A nanobody against a HicA family toxin, mutant by mutant

The starting design is a nanobody (VHH) modelled against a largely helical patch on its target, an addiction module toxin of the HicA family. All structures and binding outcomes here are computational estimates, and none has been measured.

Target sequence: MPDRFPAVTDRDVIRVLRKLGFEFYRQAKGSHEVWRRTSDGRHTIVPRHRGKIIKRRTLKSILDDIGLTVEEFRGLL

Starting design: QVQLVESGGALVQPGGSLRLSCAASGFSVSTYSMRWYRQAPGKEREWVATIFNNGDVTAYEDSVKGRFTISRDDARNTVYLQMNSLKPEDTAVYYCAKVDYYRGSTRYTLSWGQGTQVTVSS

Backbone model:
Amino acid sequence: MPDRFPAVTDRDVIRVLRKLGFEFYRQAKGSHEVWRRTSDGRHTIVPRHRGKIIKRRTLKSILDDIGLTVEEFRGLL
Amino acid sequence: QVQLVESGGALVQPGGSLRLSCAASGFSVSTYSMRWYRQAPGKEREWVATIFNNGDVTAYEDSVKGRFTISRDDARNTVYLQMNSLKPEDTAVYYCAKVDYYRGSTRYTLSWGQGTQVTVSS
């Protein structure tokens, strides 16, 4: 069941990103932030919308960028 | 060239403990994310735990969280899975895996060991 994405907010995603060594890198257009990990140069873009659940497609893109499976993401929440 | 050899599987009673070992050669366990998977008869191989190549960050599947601990010993080039409070549903062949991520992608390849049998029964 590879597409069973949890319902999470921007804060939840950022918490996981920090656990994996990602840091805020720069502000992009609109509400988007670029988060980057120096150790391997991976980056991803997080839309900041206080209190809103991140769209499934957006979460998948973030996990793809950082090389994390959905199962691992759940295990880090 | 890459080899992973699991050991430590045994028959144990419910509530018991086991420590599985995964001896690696051809690479350093400190530089790759390493995973444990398990496969019960007639079921798909399922993820159990990961130790990431970013410090000692770990993640666990919900049913083992609090009971299982993944760790590694860089000097012995070995990854461990400490399994406590074992239940009959933990019965499976346990596999160690090395993760190679493709750059800029979620695509990855896994290198597998041969597996070690864990049986939990009264």

Residues are numbered sequentially along each chain, not by an antibody scheme. Several binder residues surround the target's helical E72: R35 in CDR1 forms a salt bridge with it, T50 in CDR2 hydrogen-bonds to it, and framework W47 rests against it and neighboring E71. Elsewhere in CDR2, F52 lies against target L20, L68, E72 and L76, N54 hydrogen-bonds to the backbone of L20, and A59 touches G75 and L76. In CDR3, Y101 meets target G67 and T106 meets target D64.

Each mutant is made from, and compared with, the best design so far, called the reference. The starting design is the first reference.

1. Problem: What does R35→Y in the binder's CDR1 do? Solution: It is computed to be strongly unfavorable. Arginine pairs with the carboxylate of target E72, whereas the tyrosine mutant has no reliable modelled position on the target. A rigid, neutral ring presumably cannot stand in for arginine's long, charged side chain. R35 stays.

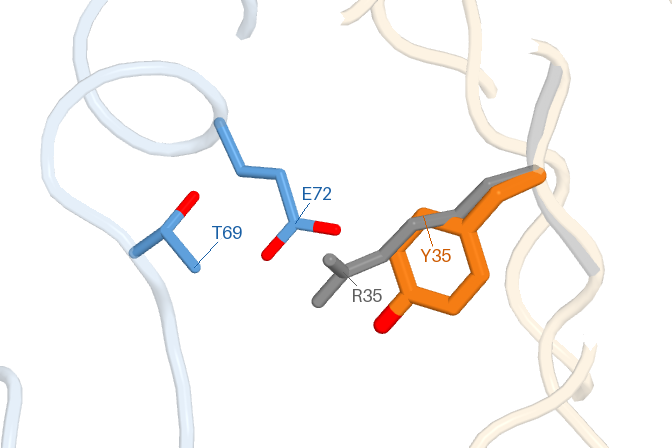
R35→Y is overlaid on the earlier pose near target T69 and E72, with the old side chain gray, the new one orange and target residues blue. Each close-up shows one of several predicted models, with close polar atoms joined by dashes; the text counts only contacts that most of the models share.

2. Problem: How does R35→L fare together with G104→Y in CDR3? Solution: This mutant is a far poorer predicted binder and is set aside. Leucine cannot form the salt bridge to target E72, and the tyrosine replaces a glycine that has no consistent target contact. No dependable complex emerges, and the effects of the two mutations cannot be separated.

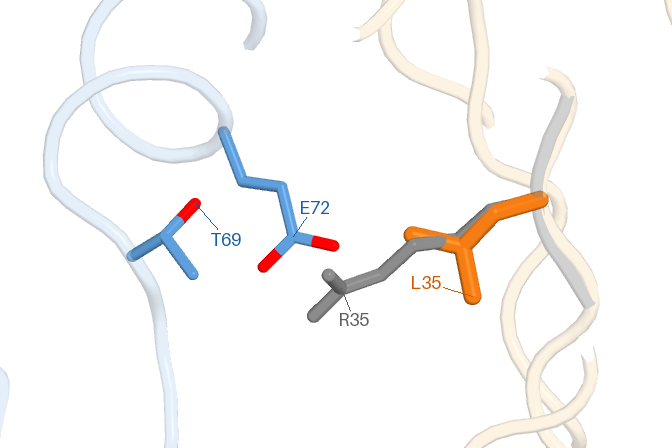
R35→L is superimposed on the earlier pose beside target T69 and E72.

3. Problem: What follows from Y101→M in CDR3? Solution: The mutation is computed to be favorable. Tyrosine lies against the target's loop residue G67 and hydrogen-bonds to its backbone. Methionine gives up that bond but still touches G67, and it also rests against R42 on a target strand. Its flexible chain may fit this spot better than a ring does. The reference now carries M101.

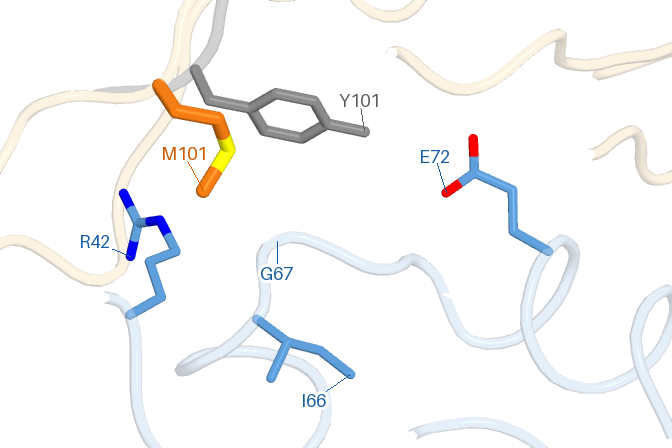
Y101→M is shown with target R42, I66, G67 and E72.

4. Problem: What happens with A59→R in CDR2? Solution: The result is a much poorer predicted binder. Alanine's methyl group sits against G75 and L76 on a target helix, and with arginine the nanobody can no longer be placed with confidence. A glycine lets a partner approach a helix closely, so there may be little room for a long, charged side chain. A59 is kept.

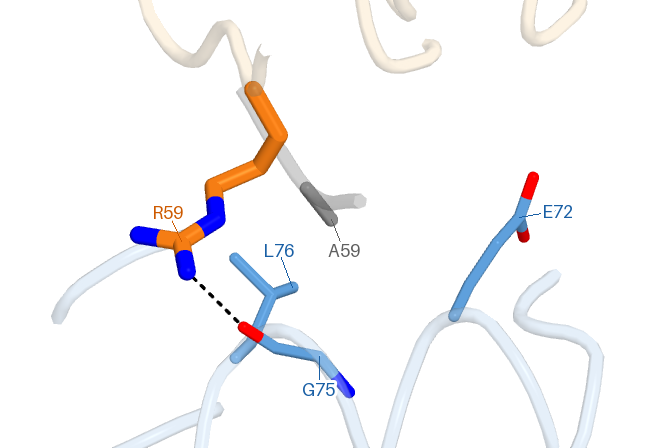
A59→R appears beside target E72, G75 and L76.

5. Problem: How does R35→T in CDR1 compare with the reference? Solution: It is computed to be highly unfavorable and is dropped. The salt bridge to target E72 gives way to an uncertain binding arrangement. Threonine can donate a hydrogen bond, but it is short and neutral, and probably cannot engage the carboxylate as arginine does.

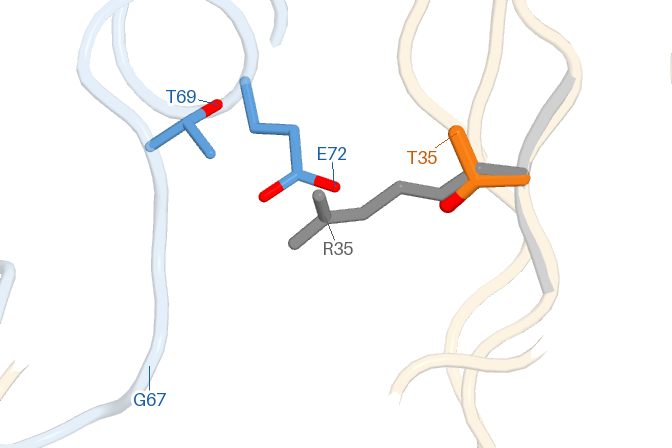
R35→T is laid over the earlier pose near target G67, T69 and E72.

6. Problem: What comes of pairing R35→E with S105→R in CDR3? Solution: The pair makes a far poorer predicted binder. In the reference, R35 pairs with target E72, and S105 makes a backbone hydrogen bond to target R42. The mutant yields no trustworthy pose. Repulsion between the new glutamate and E72 is plausible, although the mutation at 105 may also contribute. Neither is retained.

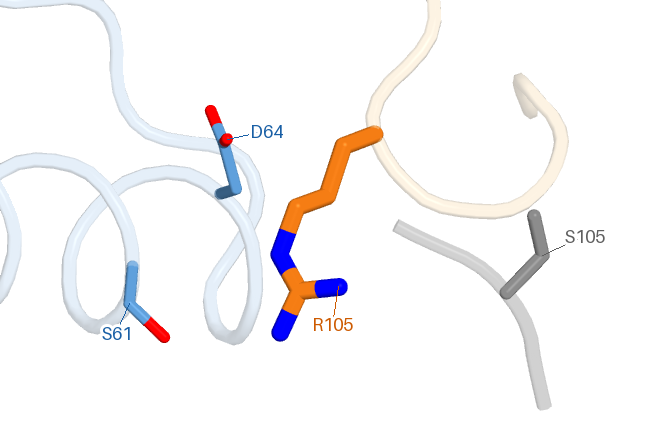
S105→R is overlaid on the earlier pose with target S61 and D64.

7. Problem: What if CDR2 receives both T50→R and F52→R? Solution: The combination is computed to be very unfavorable, so the reference stands. It replaces the threonine that hydrogen-bonds to target E72 and the ring that lies among target L20, L68 and L76, leaving no convincing model of the complex. Two large cations probably suit this leucine-rich surface poorly, even with an acid nearby, but their separate shares are unknown.

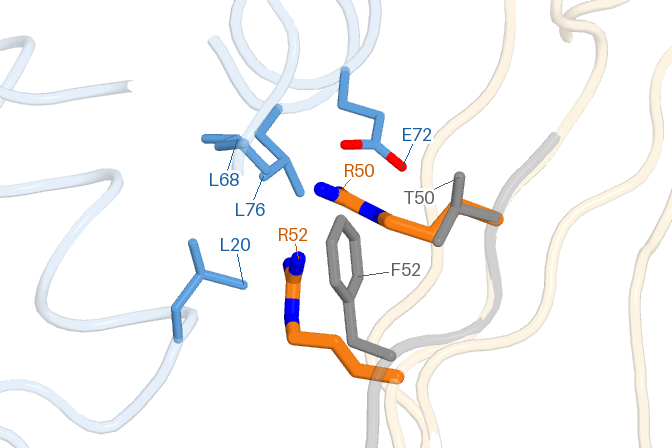
T50→R and F52→R are superimposed on the earlier pose among target L20, L68, E72 and L76.

8. Problem: What is the effect of R35→H in CDR1? Solution: This mutant is a much poorer predicted binder. Its placement is unreliable, so no new contact can be set against arginine's salt bridge to target E72. Histidine is shorter and mostly uncharged at neutral pH, which likely makes it an inadequate substitute. The reference keeps arginine.

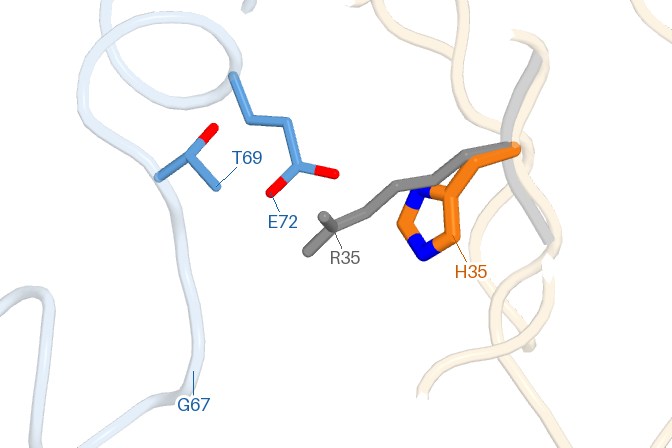
R35→H is placed on the earlier pose beside target G67, T69 and E72.

9. Problem: How do N54→L and V57→Q in CDR2 perform together? Solution: They are computed to be unfavorable, and neither is kept. In the reference, N54 touches target L20 and hydrogen-bonds to the backbones of K19 and L20; leucine only grazes target R37 and S39. V57 brushes target K19, L20 and L76, while glutamine settles against K19. Losing the contact between position 54 and L20 may matter, though neither mutation is isolated.

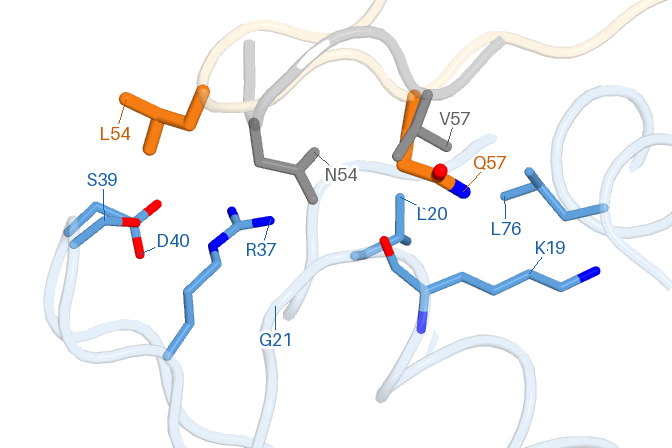
N54→L and V57→Q are shown with target K19, L20, G21, R37, S39, D40 and L76.

10. Problem: Where does T106→R in CDR3 lead? Solution: It gives a better predicted binder, which becomes the reference. Threonine simply touches target D64. Arginine keeps that contact, hydrogen-bonds to S61, and lies against D65 in a salt bridge. A long cation seems well matched to this acidic stretch of target helix, enough to outweigh the loss of binder N54's hydrogen bond to the L20 backbone.

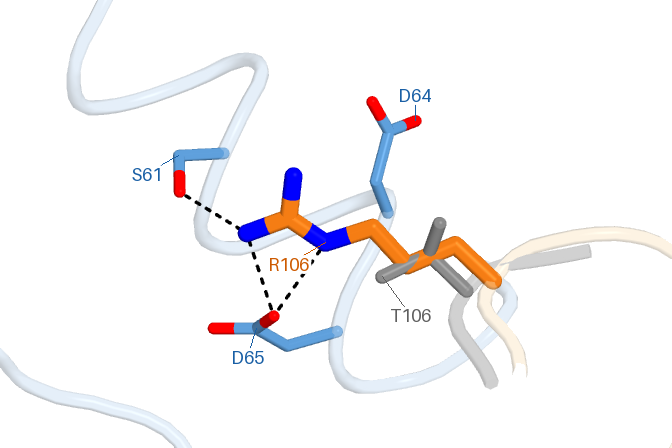
T106→R appears with target S61, D64 and D65.

11. Problem: What does A59→K in CDR2 bring? Solution: The mutation is computed to be strongly unfavorable, and alanine remains. Where alanine fits against target G75 and L76, lysine leaves the complex poorly defined. Together with the arginine result, this suggests a tight space, although both replacements are long and positive, so size and charge cannot be told apart.

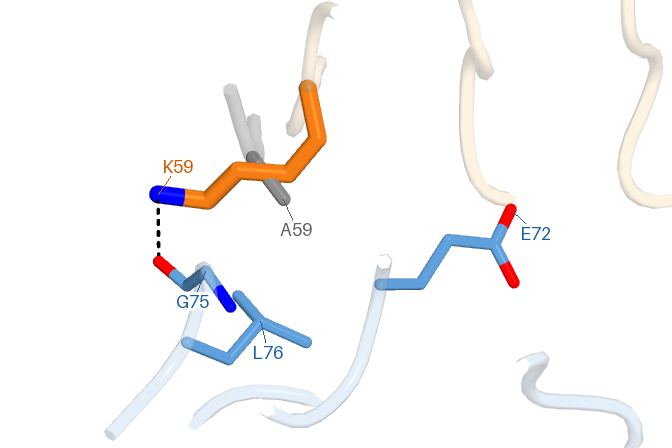
A59→K is drawn next to target E72, G75 and L76.

12. Problem: How does R35→H behave now that the reference carries R106? Solution: It again makes a far poorer predicted binder and is discarded. The arginine that pairs with target E72 is gone, and no credible pose is found. The added salt bridge in CDR3 apparently cannot compensate for this loss in CDR1.

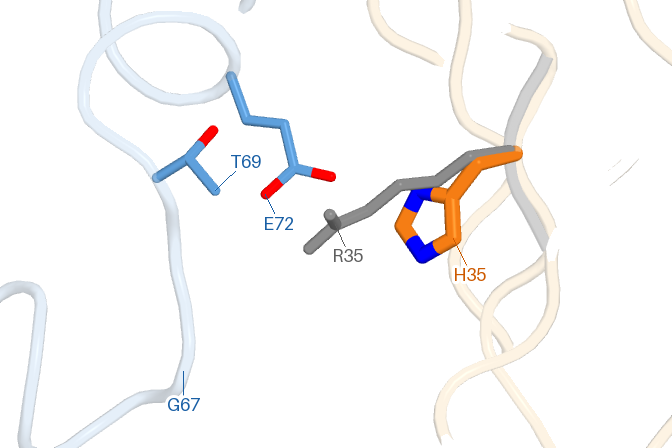
R35→H is overlaid on the earlier pose, with target G67, T69 and E72 drawn.

13. Problem: What results from F52→G in CDR2? Solution: This mutation is computed to be highly unfavorable. Phenylalanine spans target L20, L68, E72 and L76, and without it the nanobody's placement becomes uncertain. Glycine offers no side chain to cover the leucines and may also loosen the binder's backbone. As a single mutation, it shows that F52 matters in its own right, and F52 stays.

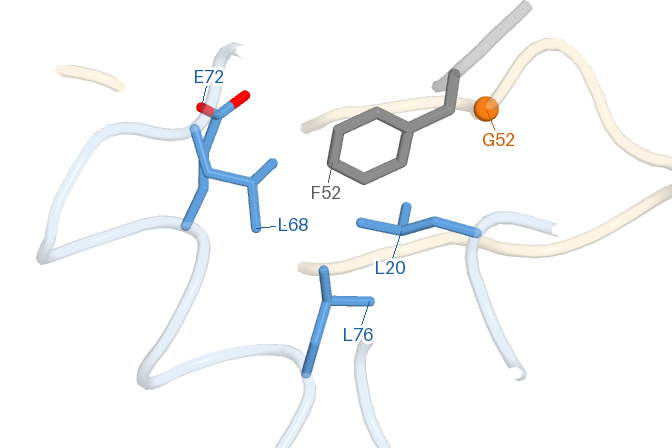
F52→G is shown among target L20, L68, E72 and L76.

14. Problem: How does R35→K in CDR1 turn out? Solution: The mutant is a much poorer predicted binder and is not adopted. Lysine preserves the salt bridge to target E72, and binder N54 even regains its hydrogen bond to the L20 backbone, so the contacts do not explain the result. Arginine's flat guanidinium group may offer a reach or bonding geometry that lysine's amine lacks. Positive charge alone appears insufficient.

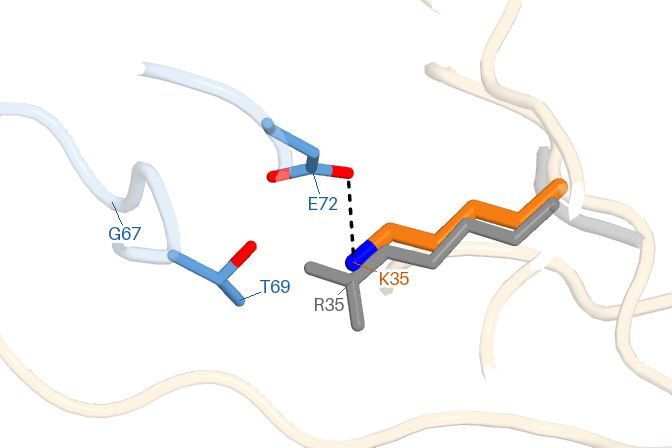
R35→K appears near target G67, T69 and E72.

15. Problem: What does N54→M do in CDR2? Solution: It is computed to be roughly neutral, leaving the reference unchanged. Asparagine now just rests against target L20, and methionine touches both L20 and the strand residue R37. An additional contact evidently need not improve predicted binding.

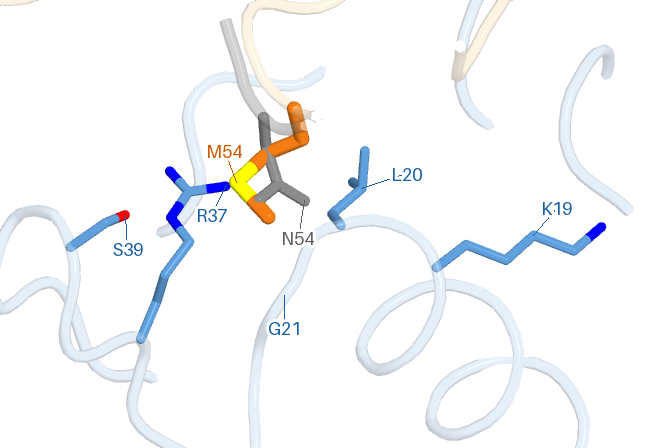
N54→M is drawn with target K19, L20, G21, R37 and S39.

16. Problem: And what of N54→W at the same position? Solution: Predicted binding is about the same, and the reference holds. Tryptophan keeps asparagine's contact with target L20 and extends to the adjoining loop residue G21. The position seems to have room for a large ring without gaining from it.

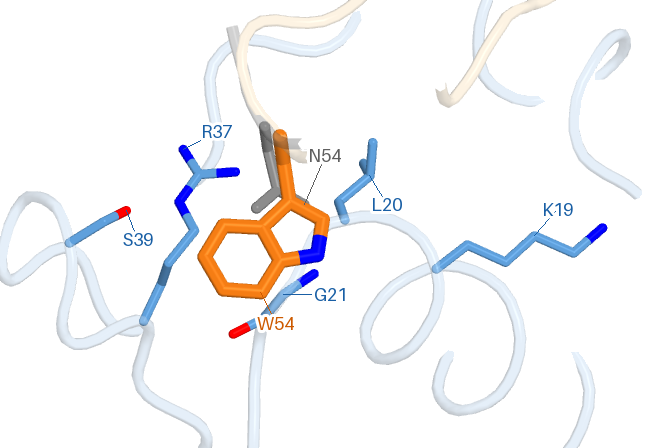
N54→W is shown beside target K19, L20, G21, R37 and S39.

17. Problem: What happens when N54→V accompanies Y102→P in CDR3? Solution: The pair is computed to be favorable, and both enter the reference. Valine retains the contact with target L20 and adds R37, while proline preserves tyrosine's backbone hydrogen bond to target R42. Binder R106 loses its close packing against D65 but keeps the salt bridge. Valine may fit compactly, or proline may stiffen CDR3 in a useful shape, but neither can be credited alone. Methionine at 54 reaches the same target residues without benefit, so those contacts are not a full explanation.

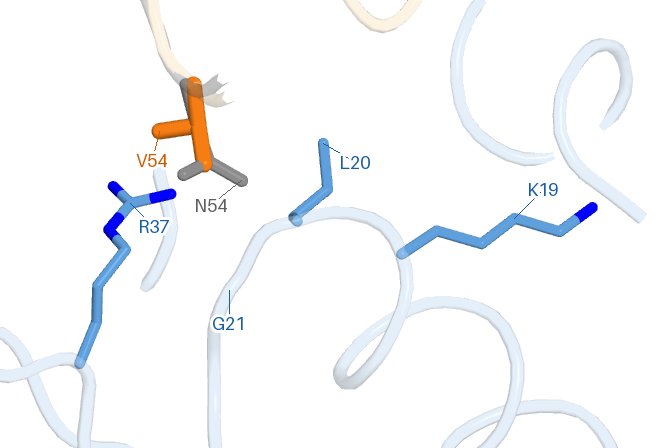
N54→V appears with target K19, L20, G21 and R37.

18. Problem: How does F52→L in CDR2 fare alongside M101→E in CDR3? Solution: This mutant is a far poorer predicted binder and is set aside. Of phenylalanine's target partners, leucine keeps only L68. Glutamate forms a salt bridge with target R42 but loses methionine's backbone hydrogen bond to it and its packing against R42 and G67. Binder V54 also parts from L20, A59 from G75, and P102 loses its bond to R42. The new charge pair apparently cannot offset this wider loosening, which either mutation could cause.

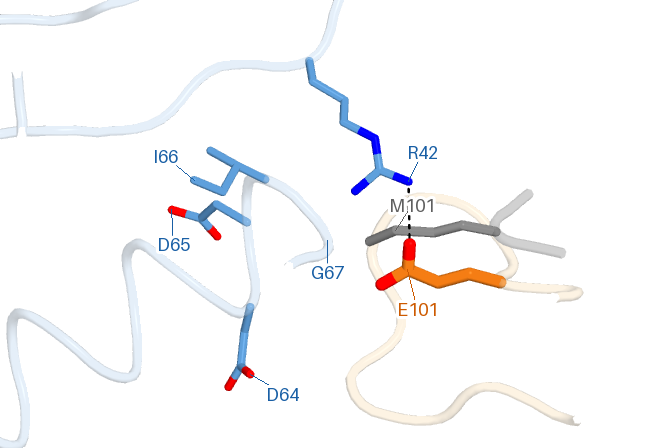
M101→E is shown with target R42, D64, D65, I66 and G67.

19. Problem: What is the outcome of R107→V in CDR3? Solution: The mutation is computed to be essentially neutral. Neither arginine nor valine makes a consistent target contact here, which probably explains why such different chemistry matters so little. The reference retains R107.

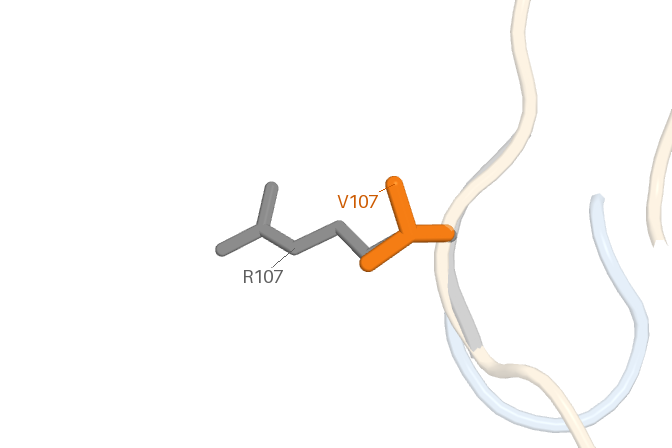
R107→V is shown with no target residue near enough to draw.

The best design overall is mutant 17, which carries N54→V, Y101→M, Y102→P and T106→R. It is a far better predicted binder than the starting design, and its interface is modelled with confidence.

Final design: QVQLVESGGALVQPGGSLRLSCAASGFSVSTYSMRWYRQAPGKEREWVATIFNVGDVTAYEDSVKGRFTISRDDARNTVYLQMNSLKPEDTAVYYCAKVDMPRGSRRYTLSWGQGTQVTVSS

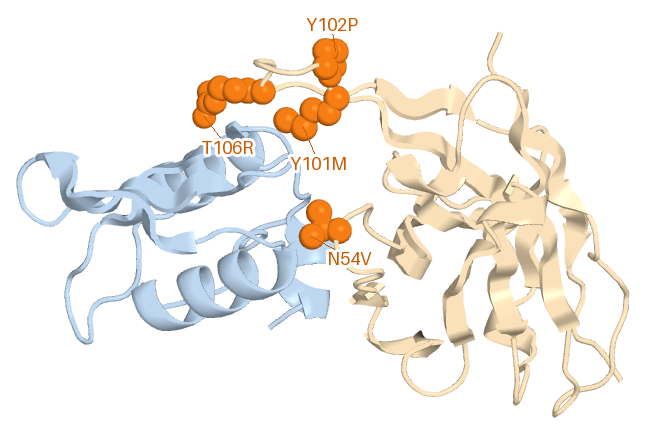
The whole final complex shows the target in pale blue and the binder in pale orange, with side chains that differ from the start as orange spheres.

The predictions favor a binder that surrounds target E72 and covers the nearby leucines. That means arginine at binder position 35, phenylalanine at 52 against L20, L68 and L76, and a small alanine at 59 beside G75. Binder W47 and T50 complete this core, although neither is tested alone.

In CDR3, the predictions favor flexible methionine at 101 against target R42 and G67, and arginine at 106 facing target S61, D64 and D65. The best design also holds R42 through backbone hydrogen bonds from binder positions 101, 102 and 105. Valine at 54 and proline at 102 are favored as a pair, while 54 also tolerates methionine or tryptophan and 107 tolerates valine.

The changes to avoid, on these predictions, are replacing R35, even with lysine, removing the ring at 52, putting a long cation at 59, and accepting a new salt bridge at the cost of the packing around it.